# Changing a minibinder against a cyanobacterial NTF2 family protein

The starting design is a 72-residue minibinder that lays four strands against its target, a nuclear transport factor 2 (NTF2) family protein from Cyanobacteriota, or possibly one domain of it.

Target sequence: MTTAQDVLATNQAFYQAFERLDIDALSLVWSKAPKVTCIHPGRSALRGWEQIRFSWDQIFRNTKQLEVAADVIATEVIGNVAYVVLVENLVQVVPERRMEVQTMVTNIFEYEDGNWFLVHRHTSPMMQAA

Starting binder: MEKIKEKIEKRLRAKGLKVYFFFGYEYDDDGKDRYSFIFFVFRDDKQVGLLIVTAEDDDDDDDIDATIVFKV

Predicted structure:
Amino acid sequence: MTTAQDVLATNQAFYQAFERLDIDALSLVWSKAPKVTCIHPGRSALRGWEQIRFSWDQIFRNTKQLEVAADVIATEVIGNVAYVVLVENLVQVVPERRMEVQTMVTNIFEYEDGNWFLVHRHTSPMMQAA
Amino acid sequence: MEKIKEKIEKRLRAKGLKVYFFFGYEYDDDGKDRYSFIFFVFRDDKQVGLLIVTAEDDDDDDDIDATIVFKV
């Protein structure tokens, strides 16, 4: 059955893979349909799992330790499609510096063969007044 | 990727920016290899923003497009 709890479990698996910098775990979350898209902050959409995986693999290989937390704002399930809106809190600690960023994220999932898979992710940096 | 990133870091620092690399990936843009880099930007030892930089993998002249994105 399609429930918000099942969608949120897939969303949590995404963030566990992200924090562990684990490309194989991340791959299990993504649909392999040709229509999948991912938008990294400030960039055009990547289309298809091959391009998306390549971008994430490079990000993971070039990233040091990372703390990732997702603060879910909304979860909506509409038939076999669902979306989760959240704030991502990313913290990177290197010697002598703590660096952090918040982004606003929409993750869209489709229900396929008994599971929810990520089909679209859009990340926007959050602006703050100067 | 590493050579381009370091070249970009040197240029940004020469312009007086204090930056630290965060994310980077290569992407295909109409048959050309390009890079997207995200740097943290600091002023007076405080984080003040992010900088998204796109660059080409070129041979002698640097096409670097930098977009100041947002304060954090």

The binder's first strand runs past the target helix carrying Phe54, Gln58, Ile59 and Asn62. Its second and third strands reach the target's Pro41–Arg43 loop and Arg97–Val101 strand, and its fourth lies by Pro125 and Met127. All structures and outcomes here are computational predictions about the interface, not measurements.

A script picks the changes, and each mutant is built on the running best and compared with it. Headings name binder residues.

## 1. Phe21 to Trp, Phe42 to Gln

Phe21, in the first strand, rests against the target's Asn62, while Phe42, in the second, covers its Arg97 and Met99. The mutant comes out far behind in the prediction, with no reliable placement on the target. Trp may be too bulky, or Gln too polar to replace a ring lying on methionine, but the pair cannot be separated.

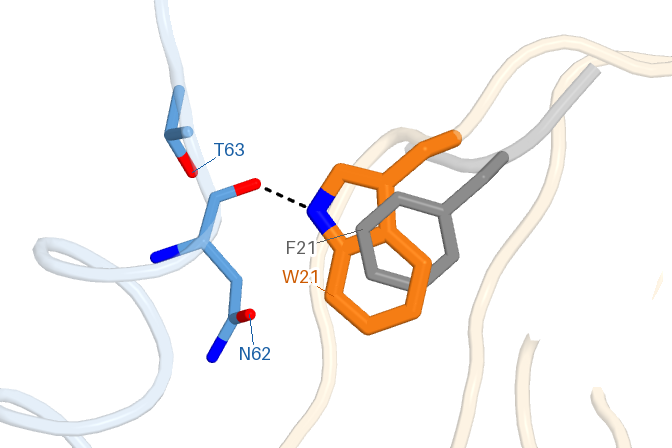
Phe21 to Trp near Asn62 and Thr63, with the old side chain gray, the new one orange and target residues blue. Dashes in these pictures mark polar contacts in a single prediction; only those that persist from model to model count as bonds in the text.

## 2. Phe70 to Tyr

Phe70, in the fourth strand, lies against the target's Pro125 and Met127. Predicted binding is about the same. Tyr keeps Pro125 but gives up Met127, and the binder's Gly24 gains a backbone hydrogen bond to the target's Asn62. The added hydroxyl seems tolerated without helping.

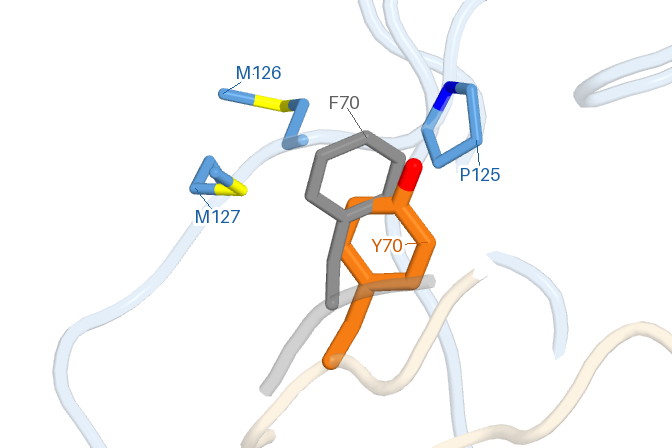
Phe70 to Tyr beside target Pro125, Met126 and Met127.

## 3. Phe22 to Arg, Gln47 to Ser

Phe22 sits among the target's Leu66, Leu90, Gln92 and Val101. Gln47, in the third strand, hydrogen bonds to the backbone of target Glu100. This mutant is expected to be a weaker binder, and its pose is uncertain. A charge in that mostly nonpolar patch is a plausible cause, though Ser may also be too short to reach Glu100.

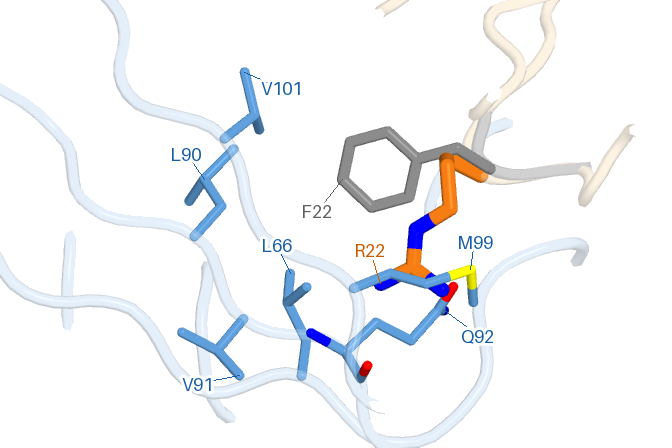
Phe22 to Arg, overlaid on the earlier pose, among target Leu66, Leu90, Gln92 and Val101.

## 4. Asp30 to Asn, Ser36 to Ala

Asp30 is in a loop with no lasting target contact, and Ser36, in the second strand, leans on the target's Arg43. The prediction hardly moves. Asn30 stays clear, Ala36 only grazes Arg43, and the binder's Ile38 slips off target Pro41. These light contacts apparently contribute little at this stage.

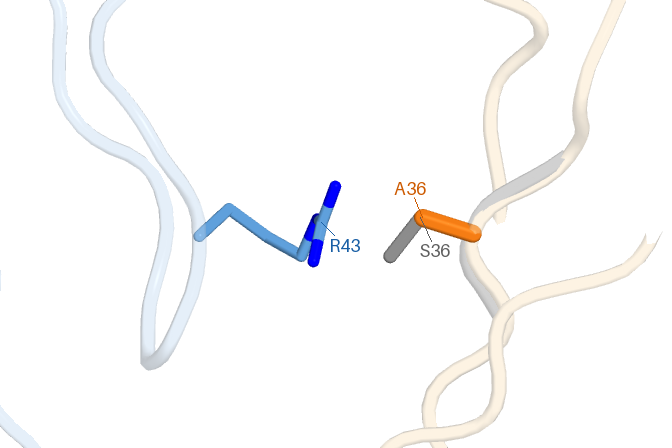
Ser36 to Ala next to target Arg43.

## 5. Ile38 to Thr, Leu50 to Lys

Ile38, in the second strand, touches the target's Pro41, and Leu50, in the third, touches its Val101. The result is a large predicted loss, with no dependable pose. Both changes put polar groups against nonpolar partners, where they would probably shed water without compensation. Either could be responsible.

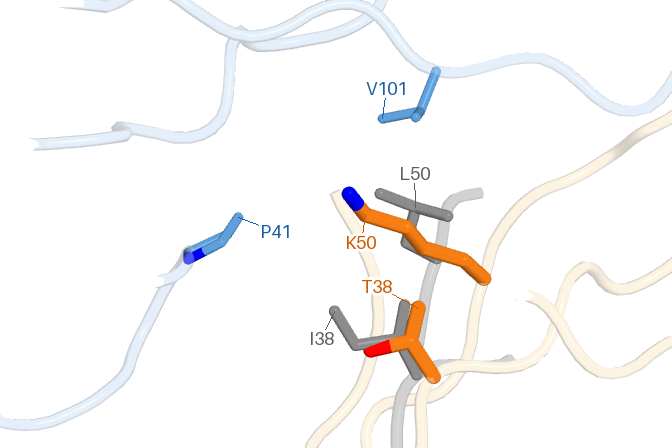
Leu50 to Lys and Ile38 to Thr, with target Val101 and Pro41.

## 6. Tyr20 to Arg

Tyr20, in the first strand, hydrogen bonds to the target's Arg97 and lies against both it and Met99. Predicted binding is weaker, and the binder can no longer be placed with confidence. The likely reason is that a ring suited to both side chains gives way to a positive charge beside another arginine.

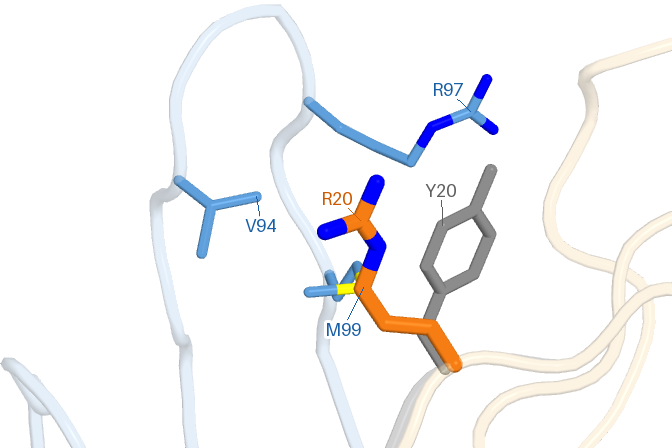
Tyr20 to Arg near target Val94, Arg97 and Met99.

## 7. Gly24 to Tyr

Gly24, in the first strand, just brushes Gln58 and Ile59 on the target helix. The mutant comes out behind in the prediction and has no trustworthy pose. Glycine's lack of a side chain may let the strand approach the helix closely, leaving no room for a ring.

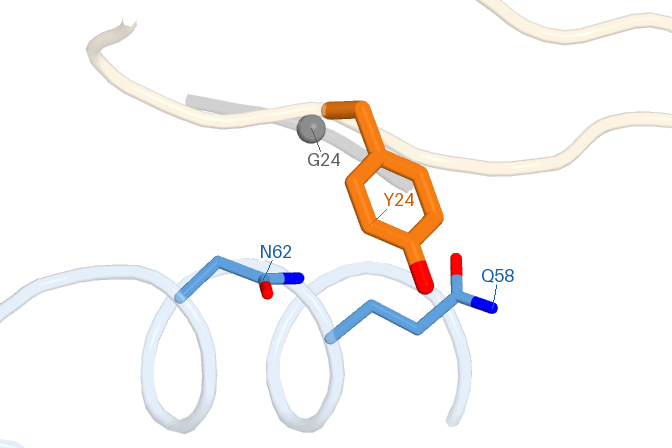
Gly24 to Tyr beside target Gln58 and Asn62.

## 8. Lys18 to Ile

Lys18, in the first strand, holds its positive charge near the target's Arg97. Predicted binding is essentially unchanged. Ile removes the like-charge pairing but finds no steady partner. The repulsion is probably mild, since a flexible lysine can turn toward water.

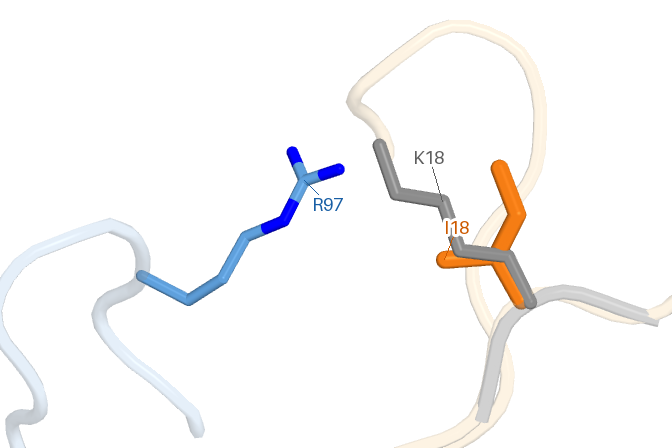
Lys18 to Ile near target Arg97.

## 9. Lys71 to Glu

Lys71, in the binder's tail, skims the target's Met126, Met127 and Gln128. The mutant comes out level in the prediction. Glu only grazes Met126, and the bond from binder Gly24 to target Asn62 reappears. Charge seems to matter little at so loose a contact.

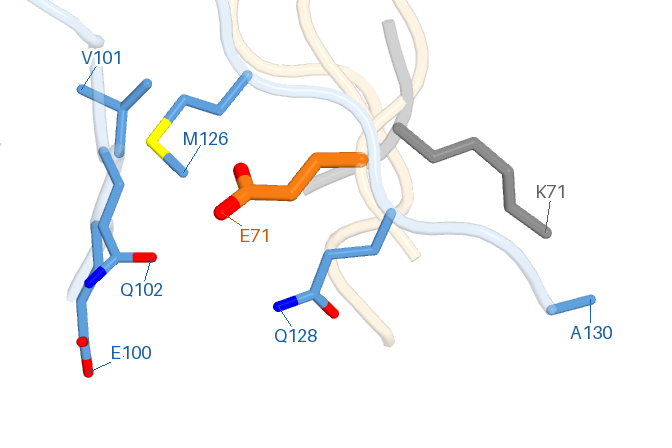
Lys71 to Glu, with target Glu100, Met126 and Gln128 among its neighbors.

## 10. Gly24 to Arg

Gly24 is again the residue in light contact with the target's Gln58 and Ile59. Predicted binding is much weaker, and the pose is unreliable. Both an aromatic and a flexible, charged side chain now fare poorly here, which points to a shortage of space, although smaller replacements are untested.

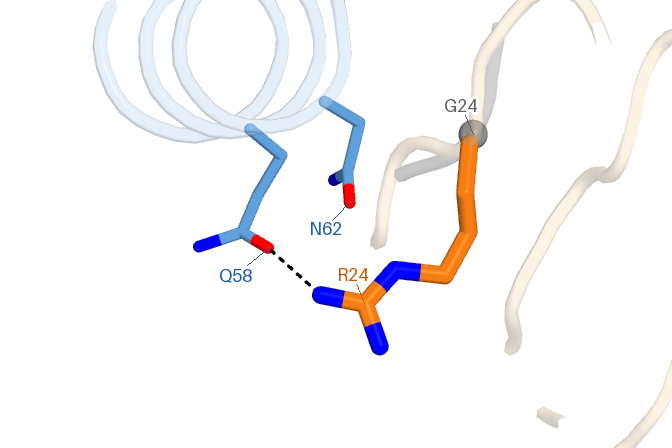
Gly24 to Arg beside target Gln58 and Asn62.

## 11. Phe70 to Ser, Lys71 to Asn

Phe70 covers the target's Pro125 and Met127, while Lys71 lightly touches Met126 through Gln128. There is no clear predicted gain or loss. Neither new residue keeps a steady contact, though binder Gly24 again bonds to target Asn62. Together with mutant 2, this suggests the ring at 70 contributes little in this design.

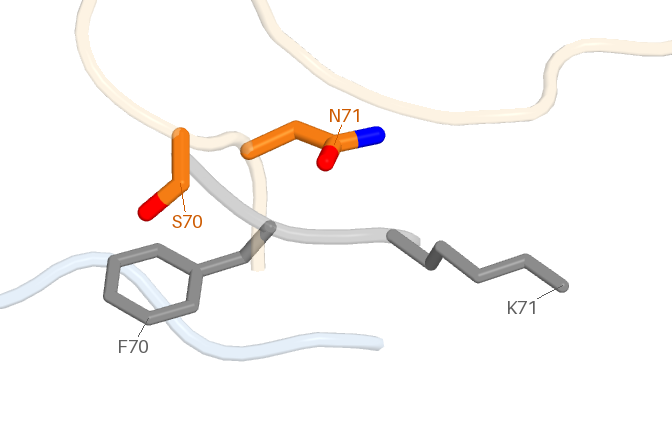
Lys71 to Asn and Phe70 to Ser, with the old binder overlaid on the new pose and no target residue close enough to draw.

## 12. Tyr27 to Phe, Ile38 to Tyr

Tyr27, in the first strand, grazes the target's Arg43 and Leu46, and Ile38 rests on its Pro41. This mutant is expected to be a much stronger binder and becomes the running best, carrying both changes forward.

Phe27 remains marginal, whereas Tyr38 both lies against Pro41 and hydrogen bonds to its backbone. The backbones of binder Phe22 and Gly24 also bond to target Thr63 and Asn62, respectively. Tyr38 is the likelier contributor, since aromatic rings fit well against proline and the hydroxyl adds a polar anchor, but no mutant isolates it.

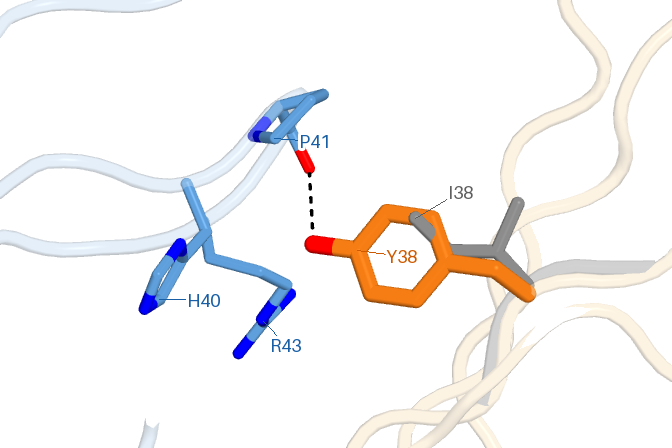
Ile38 to Tyr beside target His40, Pro41 and Arg43.

## 13. Val69 to Tyr

Val69, in the fourth strand, touches the target's Pro125. Predicted binding is stronger, and Tyr69 joins the running best.

The larger ring reaches Met127 and Ala129 as well as Pro125, and the binder's Leu50 now meets Met127. Backbone-to-backbone hydrogen bonds form from binder Ile68 to target Ala130 and from binder Phe70 to target Gln128. The tyrosine probably steadies the target's tail so that it can pair with this strand.

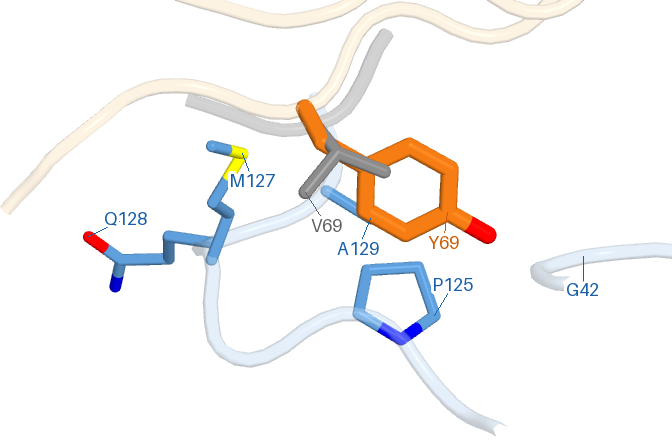
Val69 to Tyr among target Pro125, Met127, Gln128 and Ala129.

## 14. Asp29 to Glu, Glu56 to Ser

Neither Asp29, in the first strand, nor Glu56, in the third, has a steady target contact. The mutant comes out ahead in the prediction, so both changes enter the running best. The new residues also stay off the target, leaving the gain unexplained by contacts. Reduced negative charge or an effect on the binder's own fold is possible.

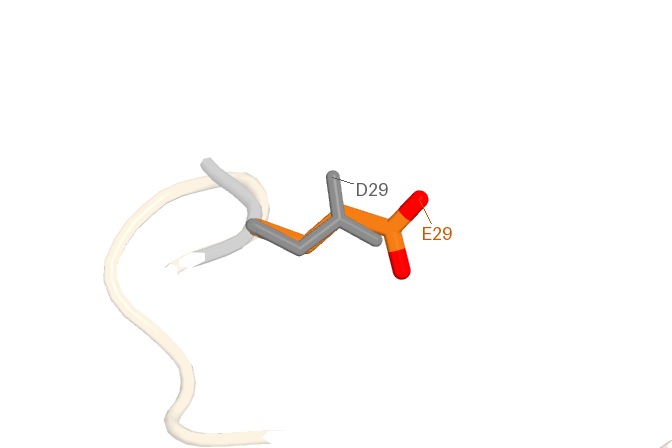
Asp29 to Glu, with no target residue near enough to draw.

## 15. Phe23 to Trp, Tyr38 to Pro

In the running best, Phe23 in the first strand touches the target's Ile59, and Tyr38 holds its Pro41. The predicted loss is large.

The pose shifts. Trp23 reaches the target's Phe18, His40, Pro41, Ile59, Leu90 and Thr103, with a backbone bond to Arg43. Pro38 meets Arg43 instead of Pro41, and the binder's backbone bonds to Thr63 and Gln58 disappear. Proline may distort the strand, or Trp may wedge the partners out of register. More neighbors need not mean a better fit.

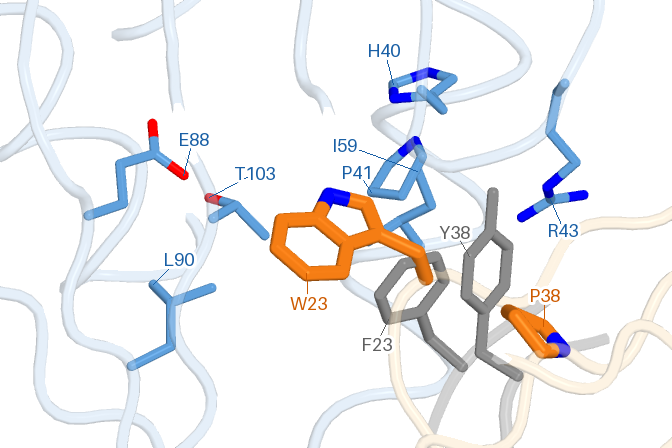
Phe23 to Trp and Tyr38 to Pro around target His40, Pro41, Arg43, Ile59 and Leu90.

## 16. Thr54 to Asp, Phe70 to Tyr

Thr54, in the third strand, now both touches and hydrogen bonds to the target's Arg43. Phe70 pairs with the backbone of target Gln128 and rests on Ala130. Predicted binding is weaker.

Asp54 forms a salt bridge with Arg43, and Tyr70 keeps the same contacts as Phe. Tyr70 made little difference in mutant 2, albeit in different surroundings, so suspicion leans toward Asp54. Aspartate suits strands less well than threonine, and a salt bridge may not repay that cost.

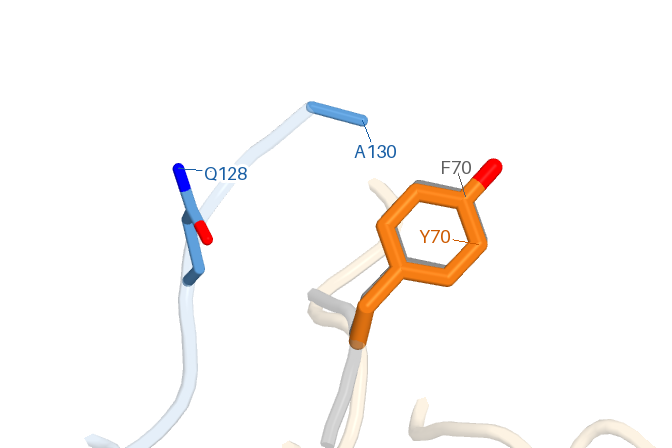
Phe70 to Tyr beside target Gln128 and Ala130.

## 17. Ser36 to Trp, Phe40 to Tyr

Ser36 now hydrogen bonds to the target's Arg43 and nestles against it, while Phe40, further along the second strand, touches target Met99. The mutant is expected to be a far weaker binder.

Trp36 contacts His40, Pro41 and Arg43 and bonds to the Pro41 backbone. Tyr40 bonds to Gln92 and spreads across Met99 through Val101. However, binder Thr54 loses Arg43, and binder Phe22 loses its bond to Thr63. The added bulk, from either change, may displace better-fitting contacts.

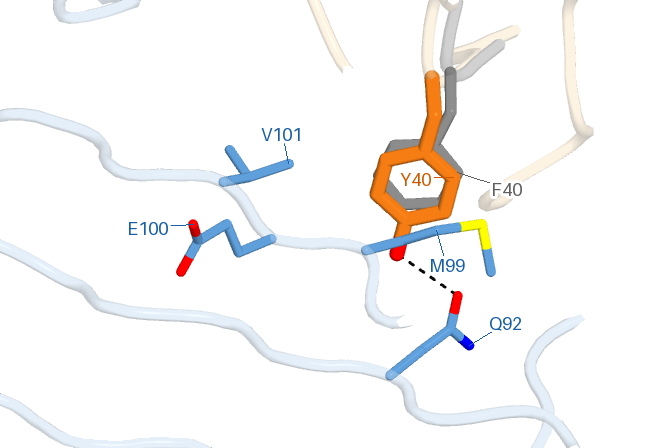
Phe40 to Tyr among target Gln92, Met99, Glu100 and Val101.

## 18. Glu26 to Lys, Ser36 to Gly

Glu26, in the first strand, lies against the target's Phe54 and bonds through its backbone to Gln58. Ser36 holds target Arg43. The mutant comes out well behind in the prediction.

Lys26 keeps the backbone bond but loses Phe54, and Gly36 only skims Arg43. Binder Phe22 loses its Thr63 bond, and new packing by binder Tyr20, Tyr25 and Tyr38 does not compensate. Ala36 was tolerated in an earlier design, so the cause may be glycine loosening the strand or the charge reversal at 26, rather than the missing hydroxyl alone.

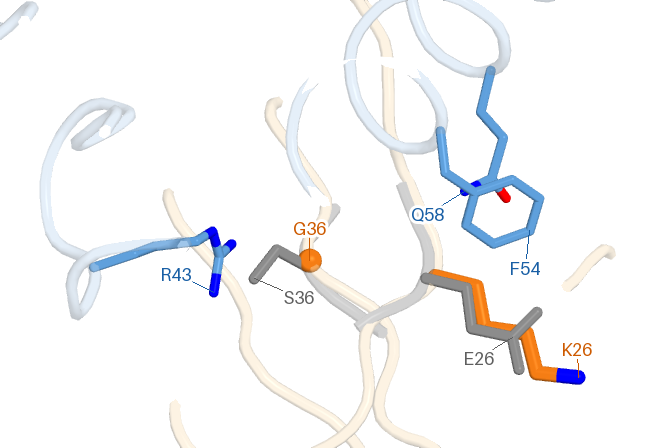
Glu26 to Lys and Ser36 to Gly, with target Arg43, Phe54 and Gln58.

## The best design and what this target wants

Mutant 14 is the best overall, with a confidently modelled interface and much stronger predicted binding than the start. It carries Tyr27 to Phe, Asp29 to Glu, Ile38 to Tyr, Glu56 to Ser and Val69 to Tyr.

Final binder: MEKIKEKIEKRLRAKGLKVYFFFGYEFDEDGKDRYSFYFFVFRDDKQVGLLIVTASDDDDDDDIDATIYFKV

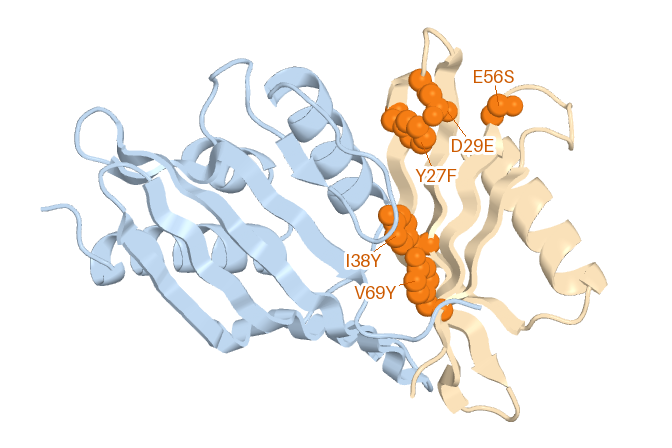
The final complex, with the target pale blue, the binder pale orange and side chains that differ from the start as orange spheres.

The predictions favor a first strand lying close to the target helix, with glycine at binder position 24 and backbone bonds to the target's Gln58, Asn62 and Thr63. They also favor binder Tyr20 against target Arg97, and Tyr69 across target Pro125, Met127 and Ala129, with the neighboring backbone paired to the target's tail.

Support from paired changes is less direct. It favors the binder's Tyr38 on Pro41, Phe22 in the Leu66 and Val101 patch, Phe40 and Phe42 over Met99, and small, neutral Ser36 and Thr54 beside Arg43.

The predictions argue against large side chains at 24, positive charge at 20, and probably charge at 22 or 50 and proline or glycine in the second strand. Extra bulk at 23, 36 or 40 is suspect, because it comes with the loss of existing hydrogen bonds even as new contacts appear.